User: The target is a DinB-like domain-containing protein, possibly just one domain of it, and the binder is a nanobody.

Target sequence: MTAAPPQAGEYPEPIQRFIDLVPAGDILRTLHEQGTETAVYLRSLSEDLGWARPADDRWSLRELVGHMLDTERVMVAAALHFGRGHECDMPGLNAQGWVDASEYDDRTLADLCNEFEPLRAANVQMFACLDTPDWLRTGTVDGAPYTPRGIAWFLAGHTNYHMDVARAEYA

Starting nanobody: DVQLQESGGGLVQAGGSLRLSCAASGSISSFYKIGWWRQAPGKEREFVARIKSNGKIRLADSVKGRFTISIDSAENTLALQMNRLKPEDTAVYYCFAVKRRAYWGQGTQVTVSS

Predicted structure:
């Protein structure tokens, strides 16, 4: 199950672009290694880059990392509900609104990594405890269909996407 | 490019007051945030206070109730009013502004004697 990517219907079509960024292989290993590699990279940067924005209407690097934290929490809460057999509609994320309400830009990259790394590690353990049928239980997030498998691949791809942006546009 | 110039530093007795100013080369309203950091000898630079473009103010816990940050739109300056100063407030105070990156002033020395 963990090496088989999600199929159509396990995530909404606009999410496909993130799924496409996930390398073949065991998703639990991918998520685990990604958590470590992301934190290593961000900690290697000068803290002055934490305030960097590619343009006036773009997030700072700190806010981009904060968005990854928000996304992880929302989507893993949904995966937990669905994986436990509670196939319900979960509230979605208001990406720009939550970053605007946050103070992520006042936190150092190192401090944000101190939150991200254990958050990812705990979530990988939650996924690891799912049995094969649980990975395929379908619920909705803000009305769009997801399985826990669709969510796991989404998280990996979403993190890859934003870290590609960080490397290309912030460094 | 953004240039920031601090003024108003000096020597003051504990319990006294001091007002720092920061002049910016561009309109202060164009920054996402503007504020103050400080660096004591042998220590890392630490956050003091900032104002965001949406008007939100944040102060470090160590200065809440004693320091006030404000913008004078007519003079295009940022101010830091520092009351009930303590020897622990001794530091170089830096103005900073954020647009697409952080810009820093040269710093102004504040020394609080006991």

What is the site like?

Advisor: It spans helix and loop residues in two acidic stretches of the target, D48 to D56 and E103 to D106. Numbering is sequential along each chain, with no antibody scheme. All structures and outcomes here are computed predictions, not assay measurements.

User: What is the expected affinity change for R100W, in the nanobody's CDR3?

Advisor: A decrease. A flexible cation becomes a bulky aromatic, but neither this design nor the start has a reliable pose, so contacts offer no explanation.

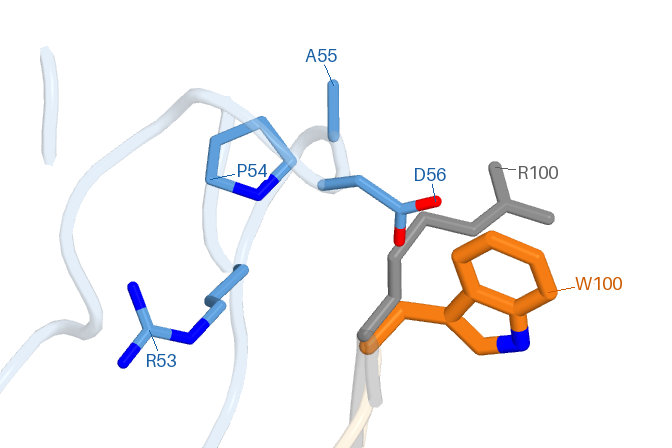
Close-up of R100W with target R53, P54, A55 and D56, showing the old side chain in gray, the new in orange and target residues in blue. In every panel, a dashed line is a polar contact in that particular model; the text follows the consensus of the predictions, so the two can differ.

User: How does R58H in CDR2, with F96H in CDR3, look for binding?

Advisor: Poor; predicted binding deteriorates. Histidines replace a positive charge and a hydrophobic ring. With the pose still uncertain, neither can be singled out.

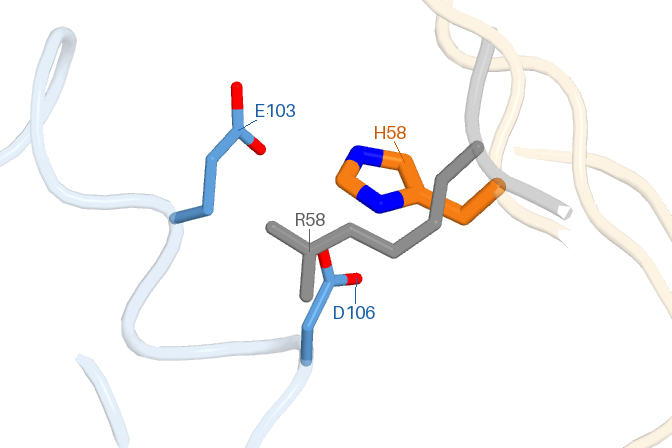
R58H with target E103 and D106.

User: Does the CDR3 variant R101F hold onto the target as well as the start?

Advisor: No, it is predicted to hold less well. Losing a cation might hurt against an acidic target, but no dependable contacts support that idea.

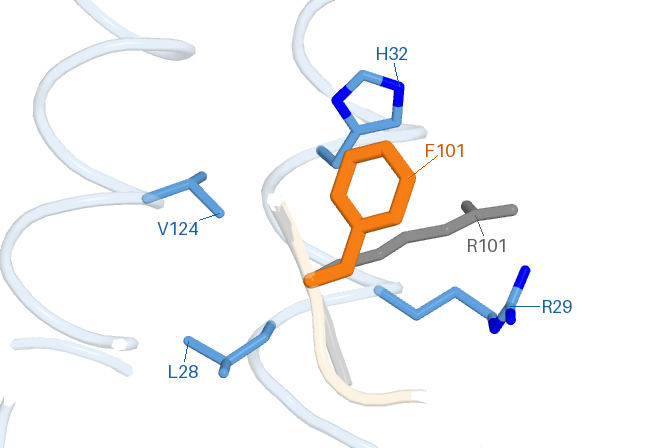
R101F with target L28, R29, H32 and V124, the old binder laid onto the new pose.

User: Does R50Y in CDR2, with A102D in CDR3, bind more tightly or more loosely?

Advisor: More loosely, by prediction. The pair makes the nanobody more negative, which may not suit this site, though its placement remains unresolved.

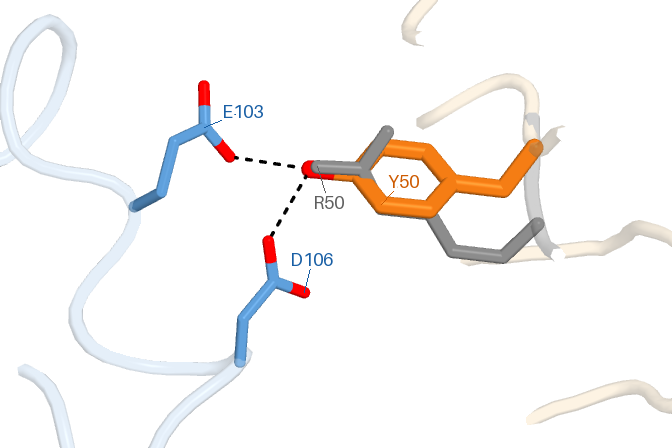
R50Y with target E103 and D106.

User: What affinity change is expected for R50N with V98T, in CDR3?

Advisor: An increase, and a defined pose emerges. The binder's T98 rests against target W51, while its N50 grazes target D106. Threonine keeps valine's compact branched shape and adds a hydroxyl. Either mutation could be responsible, and both carry forward in the best design so far.

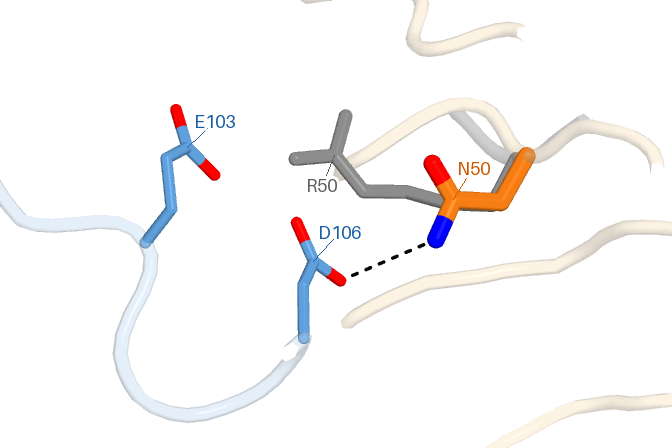
R50N with target E103 and D106.

User: How does R100F look on that background?

Advisor: Very poor; predicted binding falls sharply and the pose becomes unreliable. The binder's R100 lay against target A55 and D56 and formed a backbone-to-backbone hydrogen bond with target R53. Phenylalanine can make the same backbone bond, so these contacts don't fully explain the loss.

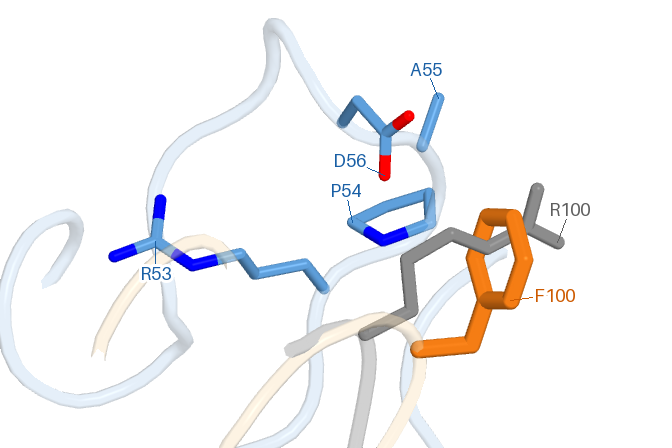
R100F with target R53, P54, A55 and D56.

User: Does Y32E, in CDR1, hold on as well as the best design so far?

Advisor: No, its predicted hold is weaker, with no clear pose. The tyrosine leaned on target R53 and hydrogen-bonded to the backbone of target D56. Glutamate removes the ring and brings negative charge near an aspartate, both plausible costs.

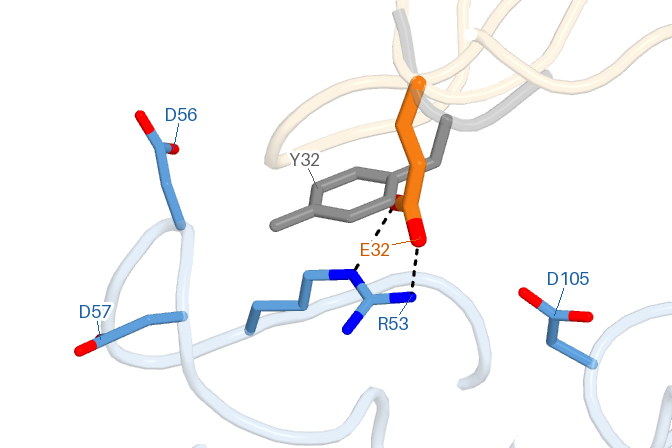
Y32E with target R53, D56, D57 and D105.

User: Is binding tighter or looser with R58S and F96L?

Advisor: Much looser, as modelled, and the pose is lost. The binder's R58 formed a salt bridge with target D106, and its F96 sat against target W51. Serine lacks the charge and leucine the aromatic face, so either could matter.

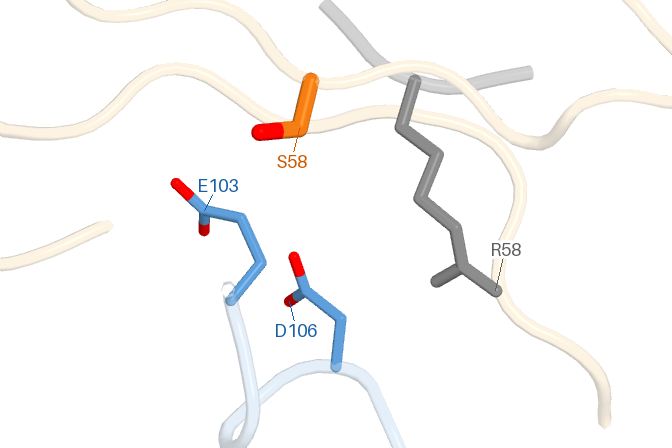
R58S with target E103 and D106.

User: What is the expected affinity change for N50H?

Advisor: An increase, making this the best design so far. The contacts don't show why: histidine, like asparagine, only brushes target D106. The binder's R58 even loses its close packing against D106, though their salt bridge remains.

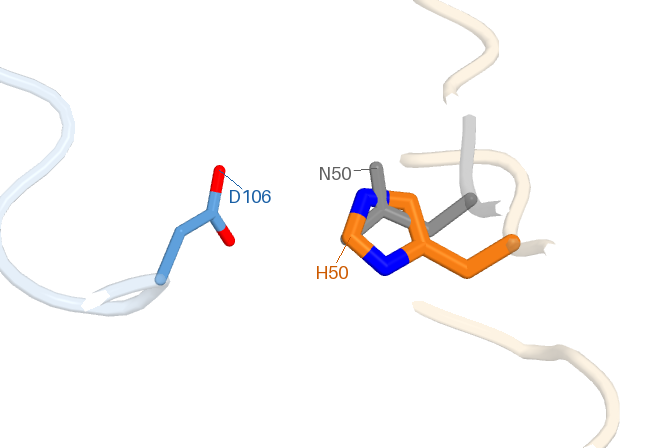
N50H with target D106.

User: How does the combination of R58N, R100M and A102L look?

Advisor: Very poor, with far weaker predicted binding and no settled pose. Asparagine cannot keep R58's salt bridge to target D106. Methionine replaces the arginine beside target R53 and A55, and leucine may crowd target W51 where alanine fitted. Their effects can't be separated.

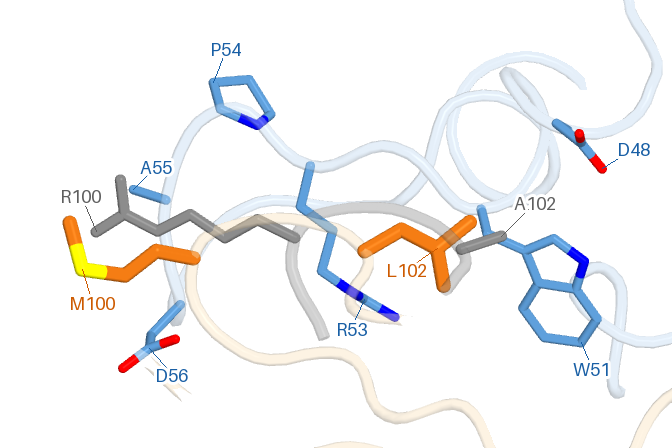
R100M and A102L with target D48, W51, R53, P54, A55 and D56.

User: Does K52R in CDR2, with R100V, hold on as well as before?

Advisor: No, it is predicted to hold far less well, without a trustworthy pose. The binder's K52 bridged to both target E103 and D106; arginine keeps the charge but changes the geometry. Valine's branching might disturb the backbone bond from position 100 to target R53. Either explanation is tentative.

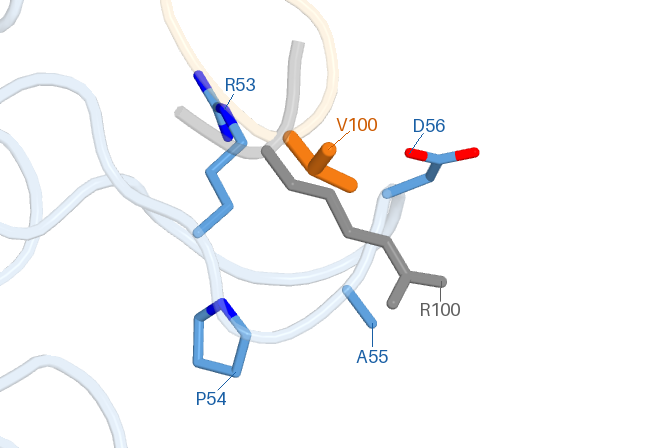
R100V with target R53, P54, A55 and D56.

User: Does Y32H bind more tightly or more loosely?

Advisor: More tightly, in the prediction, and it becomes the best design so far. Histidine keeps tyrosine's contact with target R53 and its hydrogen bond to the target D56 backbone, and adds a hydrogen bond to R53. Given the glutamate result, a ring that can hydrogen-bond seems to suit this position.

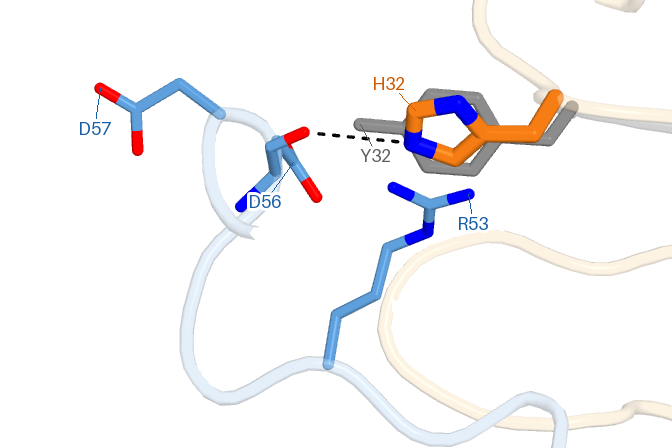
Y32H with target R53, D56 and D57.

User: What affinity change is expected for K99R, in CDR3?

Advisor: None to speak of. Both side chains lie against target D56 and form a salt bridge with it, so either long cation appears to serve. The best design so far keeps lysine.

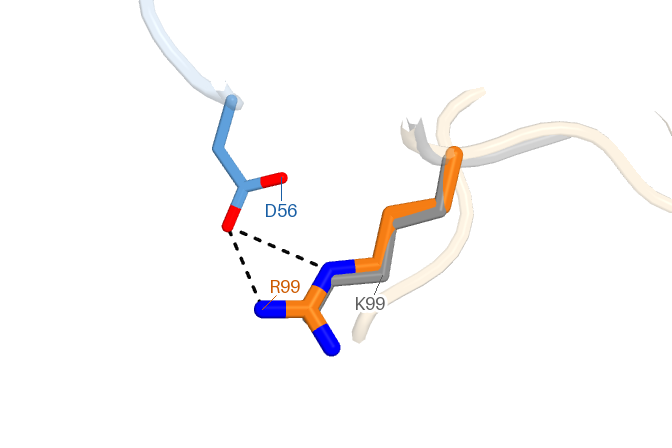
K99R with target D56.

User: How does T98M look for binding?

Advisor: Very poor; predicted binding drops steeply and no firm pose remains. Threonine nestled against target W51, and the longer methionine probably doesn't fit that space.

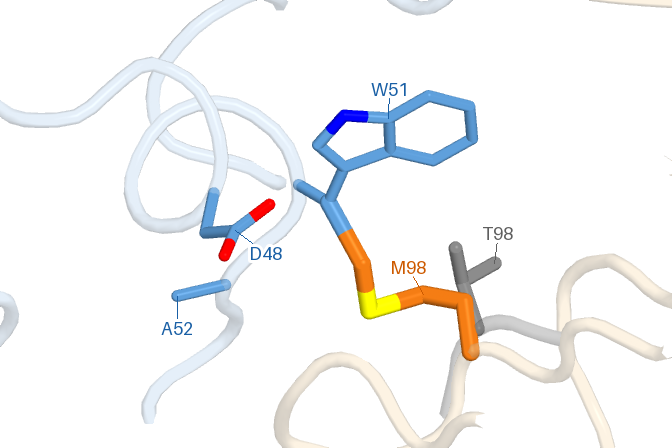
T98M with target D48, W51 and A52.

User: Does K99N hold on as well as the best design so far?

Advisor: No, its computed hold is much weaker. The salt bridge to target D56 disappears, and the short, neutral asparagine only skims target W51, R53 and D56. Since arginine is tolerated, positive charge and reach seem to be what count.

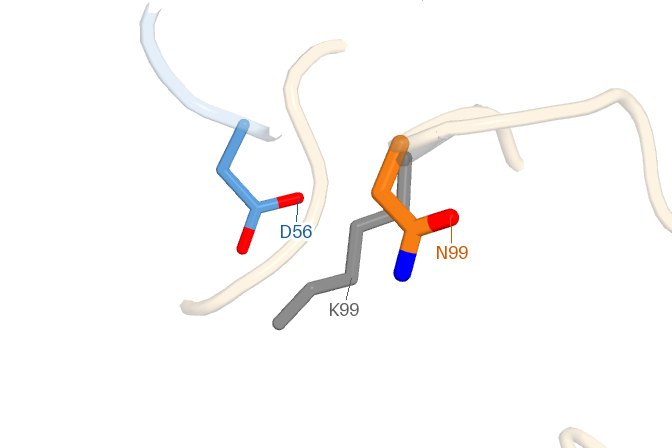
K99N with target D56.

User: Is binding tighter or looser with S53N in CDR2, plus K99R and R100F?

Advisor: Tighter, by prediction, and all three enter the best design so far. The binder's position 53 makes no consistent contact before or after, and its R99 preserves the salt bridge to target D56. F100 keeps the backbone bond to target R53 and the contact with A55, loses a hydrogen bond to the P54 backbone, and now lies against D56. The binder's A102 also gains contact with target D48.

No single mutation earns the credit. R100F alone was very unfavorable in an earlier design, so its effect apparently depends on the surrounding sequence.

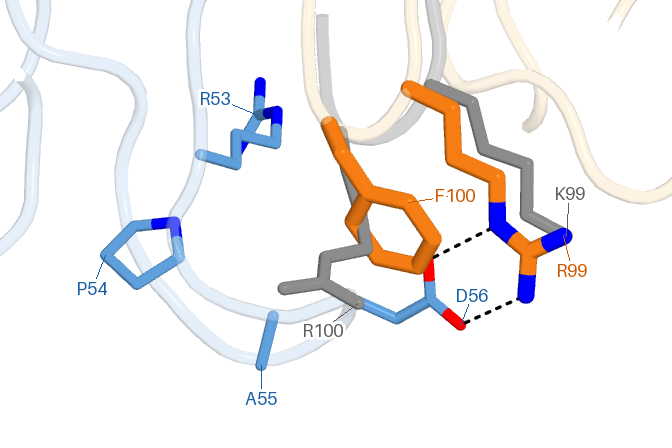
R100F and K99R with target R53, P54, A55 and D56.

User: What is the expected affinity change for K33Y in CDR1, together with K56H and R101M?

Advisor: A large decrease, with the pose no longer defined. The binder's K33 formed salt bridges with target D105 and D106 and a hydrogen bond to the D105 backbone. Its K56 paired with target E103, while R101 scarcely reached target A52. Losing the lysines' salt bridges is a likely cause, though no mutation is isolated.

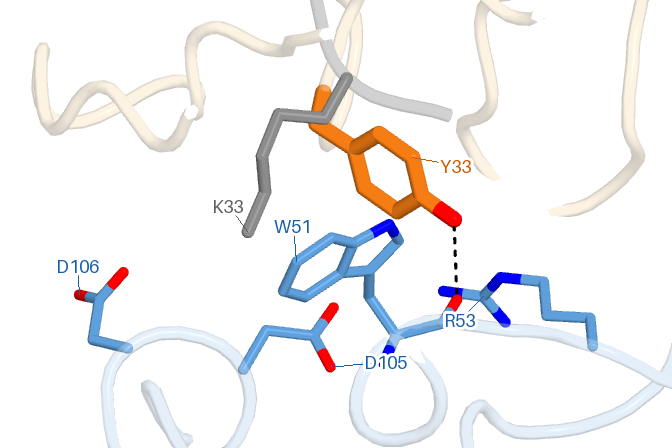
K33Y with target W51, R53, D105 and D106.

User: Which design is best overall?

Advisor: The one carrying Y32H, R50H, S53N, V98T, K99R and R100F. It is predicted to bind far better than the start, with moderate confidence in the interface.

Final sequence: DVQLQESGGGLVQAGGSLRLSCAASGSISSFHKIGWWRQAPGKEREFVAHIKNNGKIRLADSVKGRFTISIDSAENTLALQMNRLKPEDTAVYYCFATRFRAYWGQGTQVTVSS

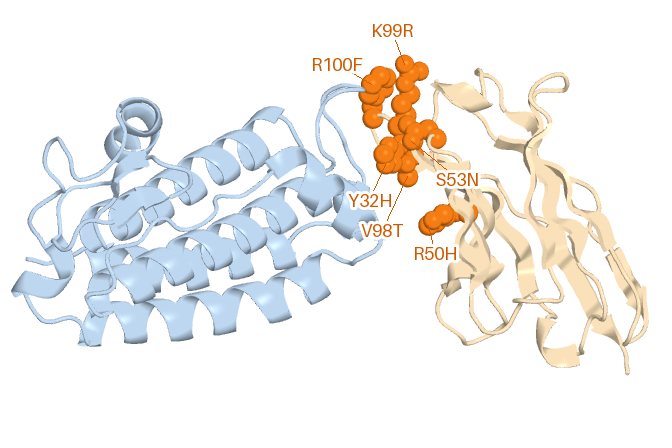
The whole final complex, with the target in pale blue, the binder in pale orange and side chains that differ from the start as orange spheres.

User: What does this target want from a binder?

Advisor: The predictions favor positive charges facing its acidic residues. The binder's K33, K52, K56 and R58 pair with the patch formed by target E103, D105 and D106, while lysine or arginine at binder position 99 meets target D56.

They also favor a snug fit around target W51, supplied by the binder's aromatic F96, small T98 and A102, and framework W37 and W104. That W104 also hydrogen-bonds to target D48. Histidine is preferred at binder position 32, against target R53, and at 50, for less evident reasons. Position 100 supplies a backbone bond to target R53, with the better side chain depending on context.

The predictions argue against glutamate at 32, a long side chain at 98 and a short neutral one at 99. Removing the other salt-bridging cations also looks risky, although that evidence comes only from combined mutations.